The target is the chaperone CsaA.

Target sequence: MAEFEDFLKLDMRIGTIREAERLEGARVPAFKLKINFGEEIGIKQSSAQITKRYEAKQLIGKQVAAVVNFPPRKIAGFSSEVLVLGGMPGEGDVVLLKTDEPLPNGTKIG

Starting minibinder sequence: SRAEREYDELMRLVDENDDEYAEYFANQPNEFAFMMLALEMKELLEKHGGGELPPEDEERFYALLSEIYRMLREAASR

Predicted structure:
Amino acid sequence: MAEFEDFLKLDMRIGTIREAERLEGARVPAFKLKINFGEEIGIKQSSAQITKRYEAKQLIGKQVAAVVNFPPRKIAGFSSEVLVLGGMPGEGDVVLLKTDEPLPNGTKIG
Amino acid sequence: SRAEREYDELMRLVDENDDEYAEYFANQPNEFAFMMLALEMKELLEKHGGGELPPEDEERFYALLSEIYRMLREAASR
């Protein structure tokens, strides 16, 4: 069972994808992304396994929800700094979350 | 500290063997579960500046470490 304290540990923010390209060498197909989270947090990079539904060019300019305070991980030598959130309807599909209306980069999700 | 070295070794193990764990962590709930445990371990280390942990925090740290290694064994057996 999750505790409220667990939720408070997460720092979740809205950011805008500025760069996207295939992550070479990844066993599970993925994009490497650069995401703008505003002036306080800055640009962060992420590995996201969202290649089934999306092409790199259509990701540019999309806003995403991400956890920004997990320890970084290396995926195929790439340092992934944030975890992009999405719905997982099955069969490797991932559908990105979006806001009802656009938000400033770095807006906290609660 | 020893806890800090154990944490660093864990993260290196996962990074160096990402091919072996890739399908397990492609399931985002599995990756999220792993990352929540890792976050708590990191916070315990940072609370004490990377130095020695007090007994209660040390106990919690090694419980989290044990849970993560159990998870990795499950991931490798898939």
């Amino acid at each position: 069972m999750a505790e409220f304290e667990d939720f408070l540990k997460l720092d979740m923010r809205i950011g805008t994808i500025r760069e996207a390209e295939r992550l070479e060498g990844a066993r599970v197909p993925a994009f490497k992304l650069k995401i703008n989270f505003g002036e306080e947090i800055g640009i962060k990079q992420s590995s996201a396994q969202i290649t089934k539904r999306y092409e790199a060019k259509q990701l540019i300019g999309k806003q995403v929800a991400a956890v920004v305070n997990f320890p970084p991980r290396k995926i195929a030598g790439f340092s992934s700094e944030v975890l992009v959130l999405g719905g997982m309807p099955g069969e490797g599909d991932v559908v990105l979350l979006k806001t009802d209306e656009p938000l400033p980069n770095g807006t906290k999700i609660g | 500290s020893r806890a800090e070295r154990e944490y660093d070794e864990l993260m290196r193990l996962v990074d160096e063997n990402d091919d072996e764990y890739a399908e397990y962590f492609a399931n985002q709930p599995n990756e999220f579960a792993f990352m929540m445990l890792a976050l708590e371990m990191k916070e315990l280390l940072e609370k004490h500046g990377g130095g020695e942990l007090p007994p209660e925090d040390e106990e919690r740290f090694y419980a989290l470490l044990s849970e993560i290694y159990r998870m990795l064994r499950e991931a490798a057996s898939r």

All structures and binding outcomes described here come from computation, and none has been measured.

The first step changes the binder's Ala26 to His, Phe32 to Trp and Ala38 to Phe. The variant ranks lower than the starting design, which remains the incumbent, the best design so far. Originally, Ala26 in helix 1 rests on the target's Val28. In helix 2, Phe32 sits among the target's hydrophobic Leu10, Val67, Phe70 and Leu83, while Ala38 grazes its Pro71. The variant cannot be docked with confidence. All three side chains grow, so crowding is plausible, but none can be singled out.

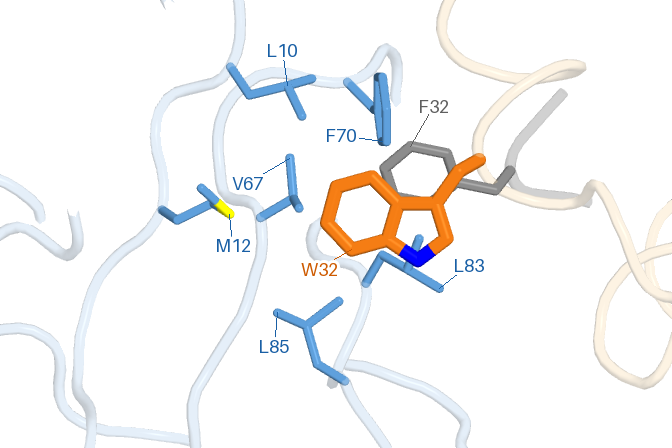
Phe32 to Trp near the target's Leu10, Val67, Phe70 and Leu83, with the old side chain gray, the new one orange and target residues blue. Dashes in these pictures mark polar contacts in a single prediction; the text counts only contacts that most of the models share.

Next comes Pro29 to Glu, early in helix 2. This is predicted to boost binding and is carried forward. The proline lies against the target's Met88, whereas the glutamate only brushes it, and the binder's Phe34 now reaches the target's Arg73. The contacts offer no clear explanation, though replacing a rigid proline may let the helix settle differently.

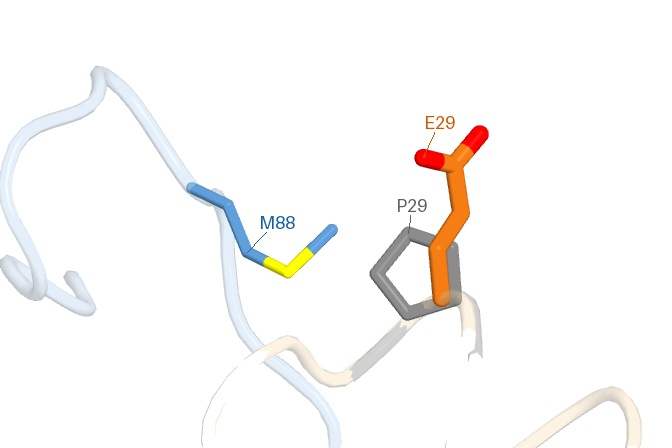
Pro29 to Glu beside the target's Met88.

With Met36 to Phe, also in helix 2, the design comes out ahead in the prediction and becomes the incumbent. Methionine touches the target's Leu10 and Phe70, and phenylalanine extends that contact to Asp6 and Lys9. A broad, rigid ring probably covers this hydrophobic patch more fully than a flexible chain. The target's Arg73 also loses the binder's Phe34 as a neighbour and gains its Val14.

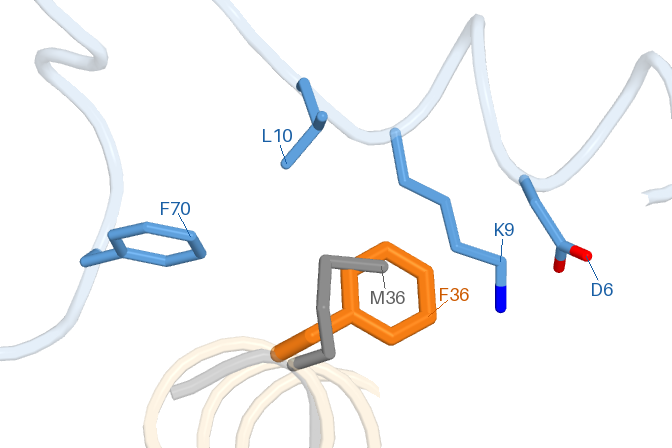
Phe replacing Met36, with the target's Asp6, Lys9, Leu10 and Phe70.

Changing Glu23 to Asp in helix 1 is predicted to be tolerated, with no real gain, so the incumbent stays. The glutamate skims the target's Val28, and the shorter aspartate forms a salt bridge with its Arg27. An exposed charge pair may add little, because water already stabilizes both partners.

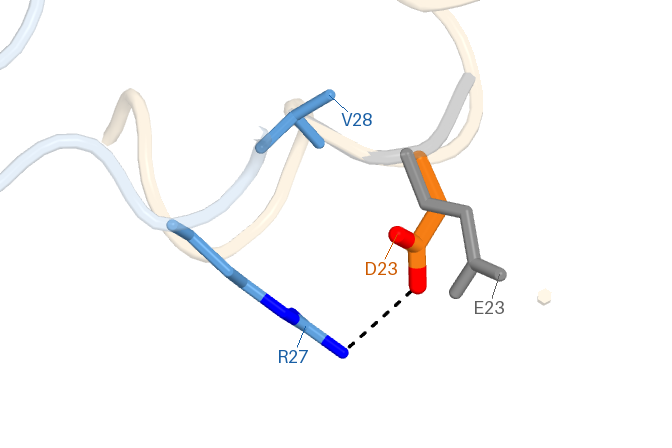
Glu23 to Asp near the target's Arg27 and Val28.

Phe25 to Tyr, further along helix 1, is predicted to diminish binding and is dropped. Phenylalanine lies against the target's Arg73, but tyrosine makes only glancing contact with Arg73 and Gln49. The binder's Met35 loses touch with that arginine too. The added hydroxyl may shift the ring and loosen the packing around it.

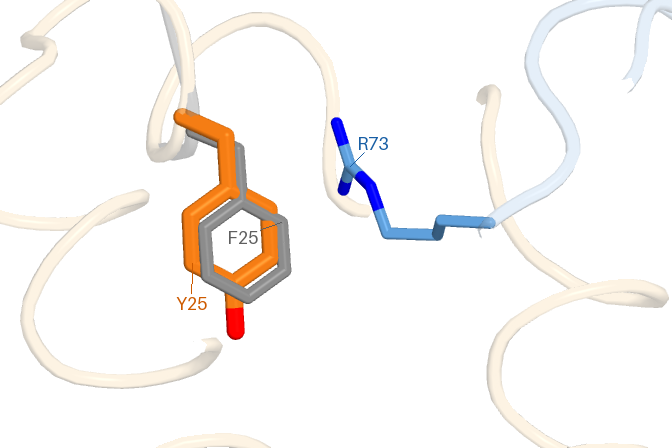
Tyr in place of Phe25, next to the target's Arg73.

The following step pairs Gln28 to Leu with Leu45 to Val, both in helix 2. The pair ranks higher, and both changes are kept. Gln28 contacts the target's Leu83 and Met88 and hydrogen bonds to the backbone of Val84. Leucine gives up that bond and settles against the target's Gly86, Met88 and Val94, a surface suited to a nonpolar side chain. Position 45 has no lasting target contact with either residue, so Leu28 is the likelier contributor, although the step does not separate them.

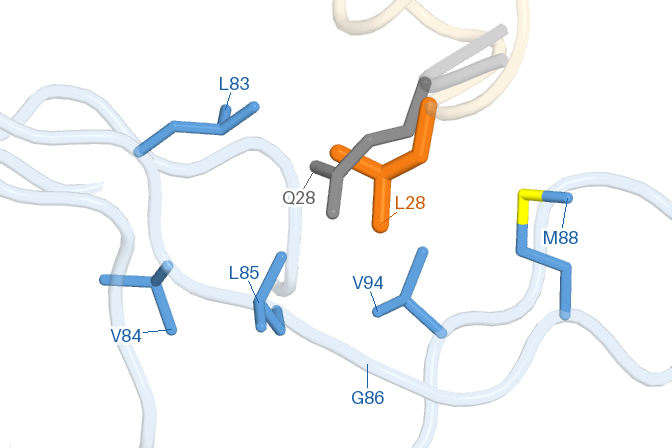
Gln28 to Leu among the target's Leu83, Val84, Gly86, Met88 and Val94.

When Glu31 in helix 2 is changed to Asn, the design comes out behind in the prediction, and glutamate stays. Glu31 forms a salt bridge with the target's Arg73 and leans on its Leu83. Shorter and uncharged, asparagine hardly reaches either. The binder's Asp15 picks up a salt bridge with Arg73, apparently without making up the loss, which suggests that the length and charge of Glu31 both suit this spot.

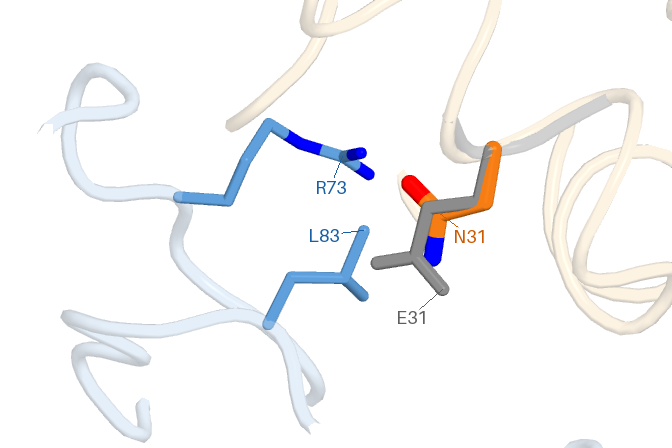
Glu31 to Asn, shown with the target's Arg73 and Leu83.

Glu20 to Lys in helix 1 and Glu59 to Arg in helix 3 together leave predicted binding about level, and the incumbent is retained. Neither position makes sustained contact with the target before or after, which probably explains why reversing their charges matters so little.

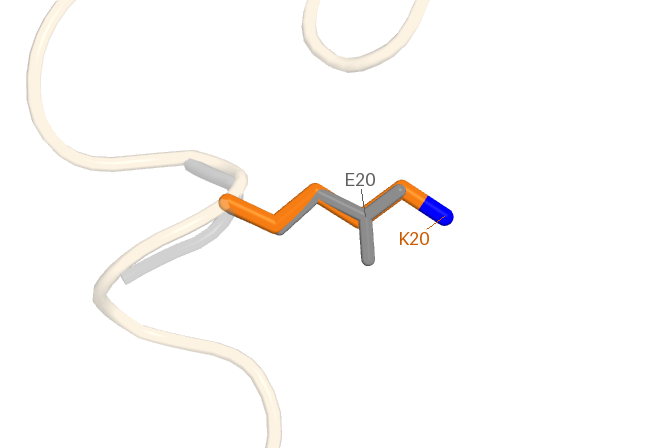
Glu20 to Lys, with no target residue near enough to be drawn.

Another step combines Glu23 to Asp, Ala38 to Leu and Glu40 to Leu. This is predicted to be severely damaging, and the variant is discarded. Position 23 bridges to the target's Arg27 with either acid, as Glu23 does so in the current incumbent. In helix 2, Leu38 loses alanine's faint contact with the target's Pro71, and Leu40 trades a salt bridge with its Lys9 for contact with its Asp6. Helix 1 also appears to slip: the binder's Asp15 and Asp18 lose their hydrogen bonds to the backbone of the target's Lys74 and Ala76, and its Glu16 bonds to Lys74 instead. That shift may explain the drop, but this step cannot show which change causes it.

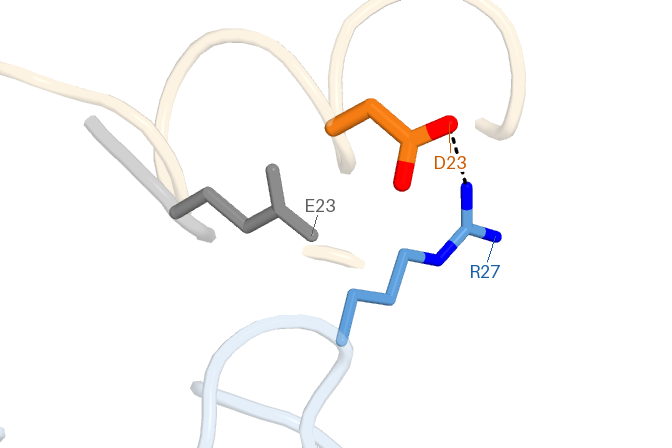
Glu23 to Asp beside the target's Arg27, with the old binder laid onto the new pose.

Leu28 to Gly ranks lower, so leucine is kept. Without a side chain, the position loses its fit against the target's Gly86 and Val94 and retains only a trace of contact with Met88. This supports a role for nonpolar bulk here, though glycine may also destabilize the start of helix 2.

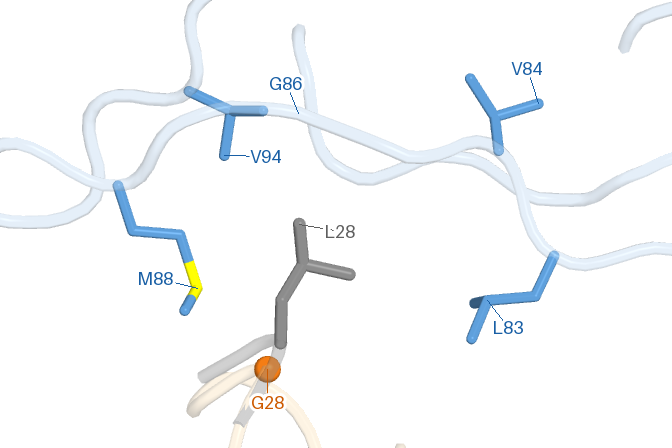
Gly replacing Leu28, near the target's Gly86, Met88 and Val94.

Now Glu20 to Lys is combined with Glu23 to Asp and Glu40 to Leu. The set is predicted to be advantageous, and all three enter the incumbent. Lys20 stays clear of the target, and Asp23 preserves the salt bridge with its Arg27. Leu40 gives up the bridge to the target's Lys9 but nestles against both Lys9 and Asp6, while the binder's Glu43 comes up to Lys9. Since the changes at 20 and 23 made little difference earlier, Leu40 is the leading candidate for the gain. The variant also differs from the earlier three-change set containing Leu40 only in having Ala38 and Lys20, which casts suspicion on Leu38 there.

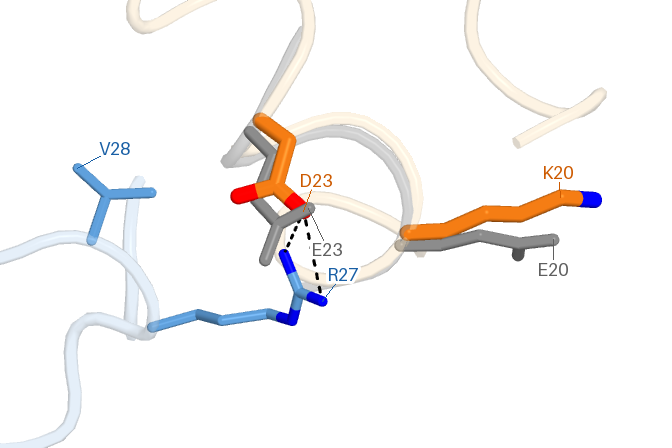
Glu23 to Asp and Glu20 to Lys, with the target's Arg27 and Val28.

Helix 2 then receives Phe32 to Ile, Leu39 to Phe and Leu40 to Glu. The result falls far behind in the prediction and is set aside. Phe32 spans the target's Leu10, Phe70, Leu83 and Leu85, of which isoleucine keeps only Leu83. Phe39 holds leucine's contacts with the target's Lys9 and Phe70 and adds Asn69. Glu40 restores the bridge to Lys9 but brings its negative charge close to the target's Asp6. Lost hydrophobic packing and charge repulsion could both contribute.

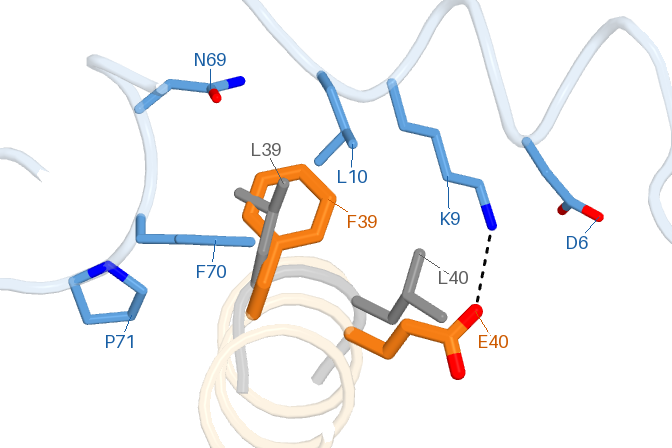
Leu39 to Phe and Leu40 to Glu near the target's Asp6, Lys9, Asn69 and Phe70.

Made alone, Leu40 to Glu is predicted to diminish binding, and leucine remains. The glutamate again pairs with the target's Lys9 while sitting near its Asp6, and the binder's Glu43 loses contact with Lys9. This isolates a preference for leucine over glutamate, probably because leucine fits against both oppositely charged neighbours without repelling either. The drop is smaller than in the previous step, so Ile32, Phe39 or both seem to carry a further cost.

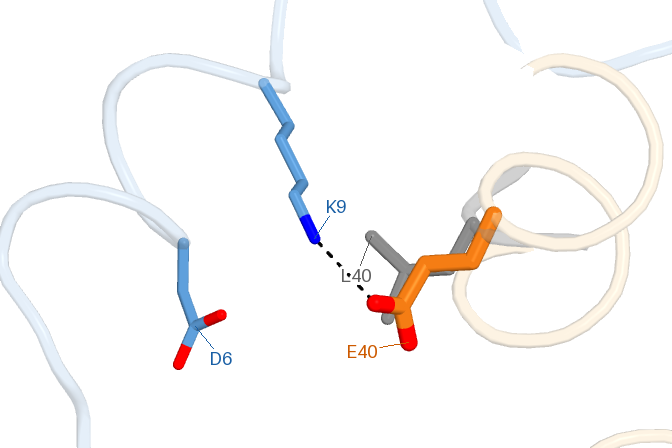
Leu40 to Glu beside the target's Asp6 and Lys9.

For Met35 to Gln, in the middle of helix 2, the ranking is lower and the change is not adopted. Methionine lies across the target's Phe70, Pro71 and Arg73, and glutamine loses Pro71. The two are similar in length, so a polar amide is probably a poorer match for the rings of Phe70 and Pro71.

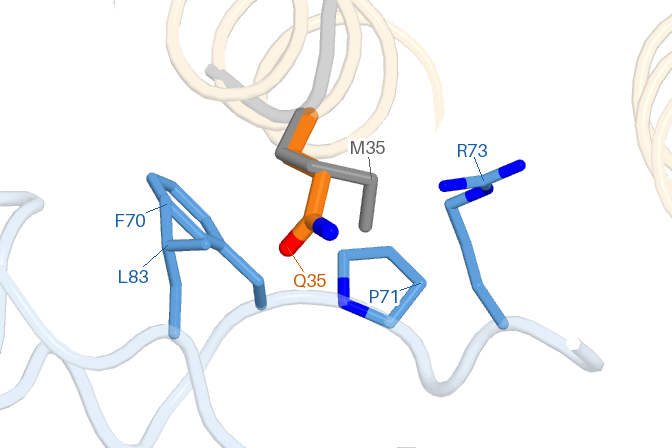
Gln in place of Met35, with the target's Phe70, Pro71 and Arg73.

Changing Ala26 to Tyr, late in helix 1, puts the design behind in the prediction, so alanine stays. Tyrosine keeps the contact with the target's Val28, reaches its Gln49 and Gly92, and hydrogen bonds to the Gly92 backbone. These added contacts do not account for the outcome. A large side chain may be awkward here, as the earlier variant with His26 also hints.

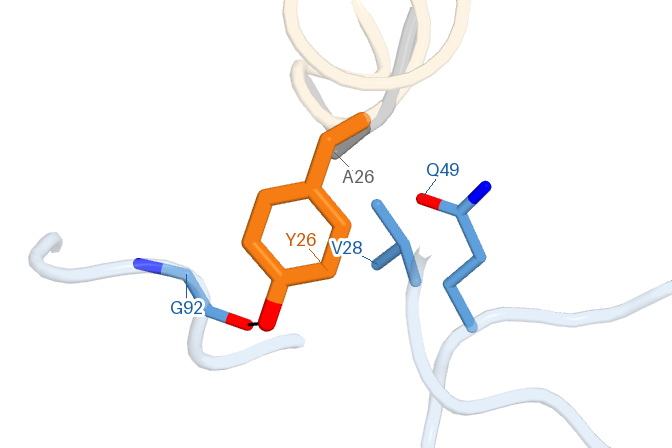
Ala26 to Tyr among the target's Val28, Gln49 and Gly92.

Asp15 to Leu and Asp18 to Asn in helix 1, together with Lys42 to Leu in helix 2, are predicted to diminish binding sharply, and none is kept. Leu15 still touches the target's Lys74 but has no side-chain group to bond to its backbone. Asn18 loses aspartate's contact with the target's Ile75 and its hydrogen bond to the Ala76 backbone. Position 42 rests on the target's Pro71 either way. The lost hydrogen bonds are the most plausible cause, though the changes are not tested separately.

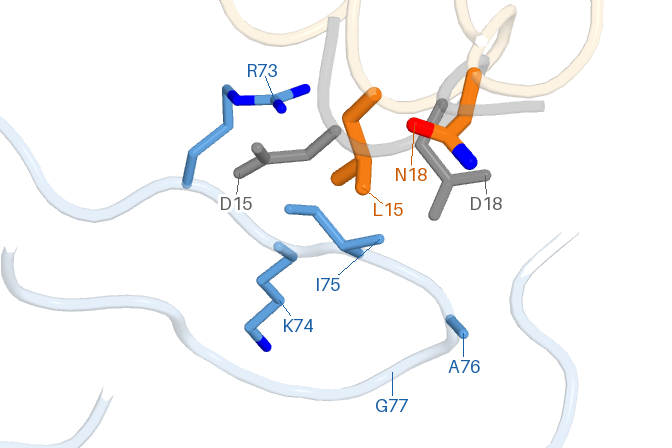
Asp18 to Asn and Asp15 to Leu along the target's Arg73, Lys74, Ile75 and Ala76.

A variant with Asp15 to Tyr and Leu40 to Tyr ranks far lower, leaving the incumbent in place. Tyr15 spreads over the target's Pro72, Arg73 and Lys74, bonding to the backbone of Pro72 instead of Lys74, while the binder's Asp18 and Asp19 lose their contacts with the target's Ile75 and Arg27. Tyr40 touches the target's Lys9 but no longer its Asp6. Either ring could be responsible, although the lost contacts suggest that helix 1 is less well seated.

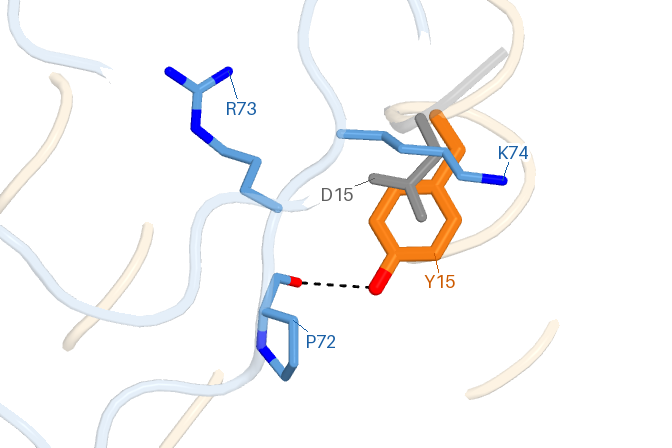
Asp15 to Tyr near the target's Pro72, Arg73 and Lys74.

Leu39 to Trp, in helix 2, is predicted to be damaging and is not carried forward. Tryptophan adds the target's Asp6, Leu10 and Pro71 to leucine's contacts with Lys9 and Phe70. Its neighbours in the binder give ground, however: Phe32 loses the target's Leu10, Phe36 loses Asp6 and Leu40 loses Lys9. The large ring seems to compete for surface that is already covered.

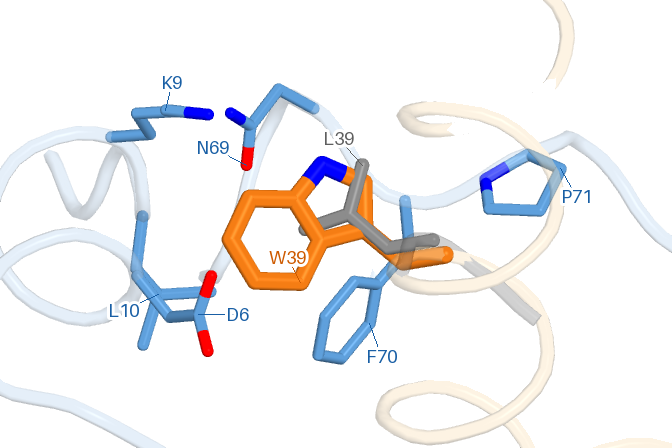
Trp replacing Leu39, with the target's Asp6, Lys9, Leu10, Phe70 and Pro71.

The best design overall carries Glu20 to Lys, Glu23 to Asp, Gln28 to Leu, Pro29 to Glu, Met36 to Phe, Glu40 to Leu and Leu45 to Val. It ranks far higher than the starting design, and its interface is predicted with confidence.

Final sequence: SRAEREYDELMRLVDENDDKYADYFANLENEFAFMFLALLMKELVEKHGGGELPPEDEERFYALLSEIYRMLREAASR

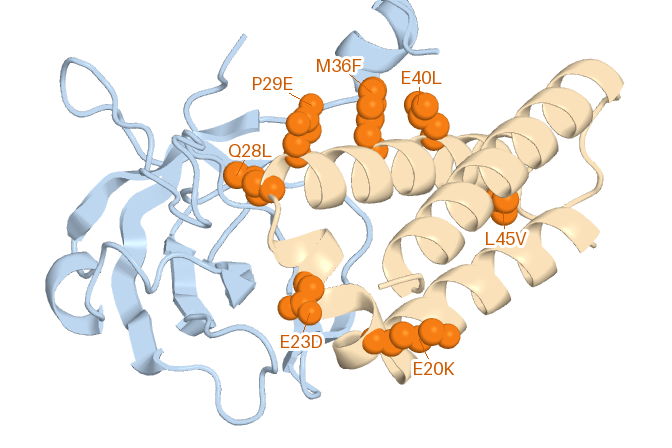
The final complex, with the target pale blue, the binder pale orange and the side chains that differ from the start as orange spheres.

Against CsaA, the predictions favor a well-fitted nonpolar face on the binder's helix 2. Phe32 and Phe36 cover the target's patch around Leu10 and Phe70, with Met35 and Leu39 alongside. At one end of this face, Leu28 meets the target's surface around Gly86 and Met88. At the other, leucine is preferred to glutamate at position 40, where the target presents both Asp6 and Lys9.

Around that face, the predictions favor Glu31 paired with the target's Arg73, Phe25 against the same arginine, and glutamate over proline at position 29. They also support keeping Asp15 and Asp18 bonded to the backbone of the target's Lys74 and Ala76, though that evidence comes from combined changes. Either acid serves at position 23 near the target's Arg27, and charge reversals at 20 and 59 make little predicted difference.

The changes to avoid, on these predictions, are polar substitutes at 25 and 35, a short neutral residue at 31, loss of the side chain at 28, and large rings at 26 and 39. With less certainty, the same goes for enlarging Ala38 or replacing Phe32. Extra contacts alone do not ensure a higher ranking, and a side chain seems to do best when it fills its place without displacing its neighbours.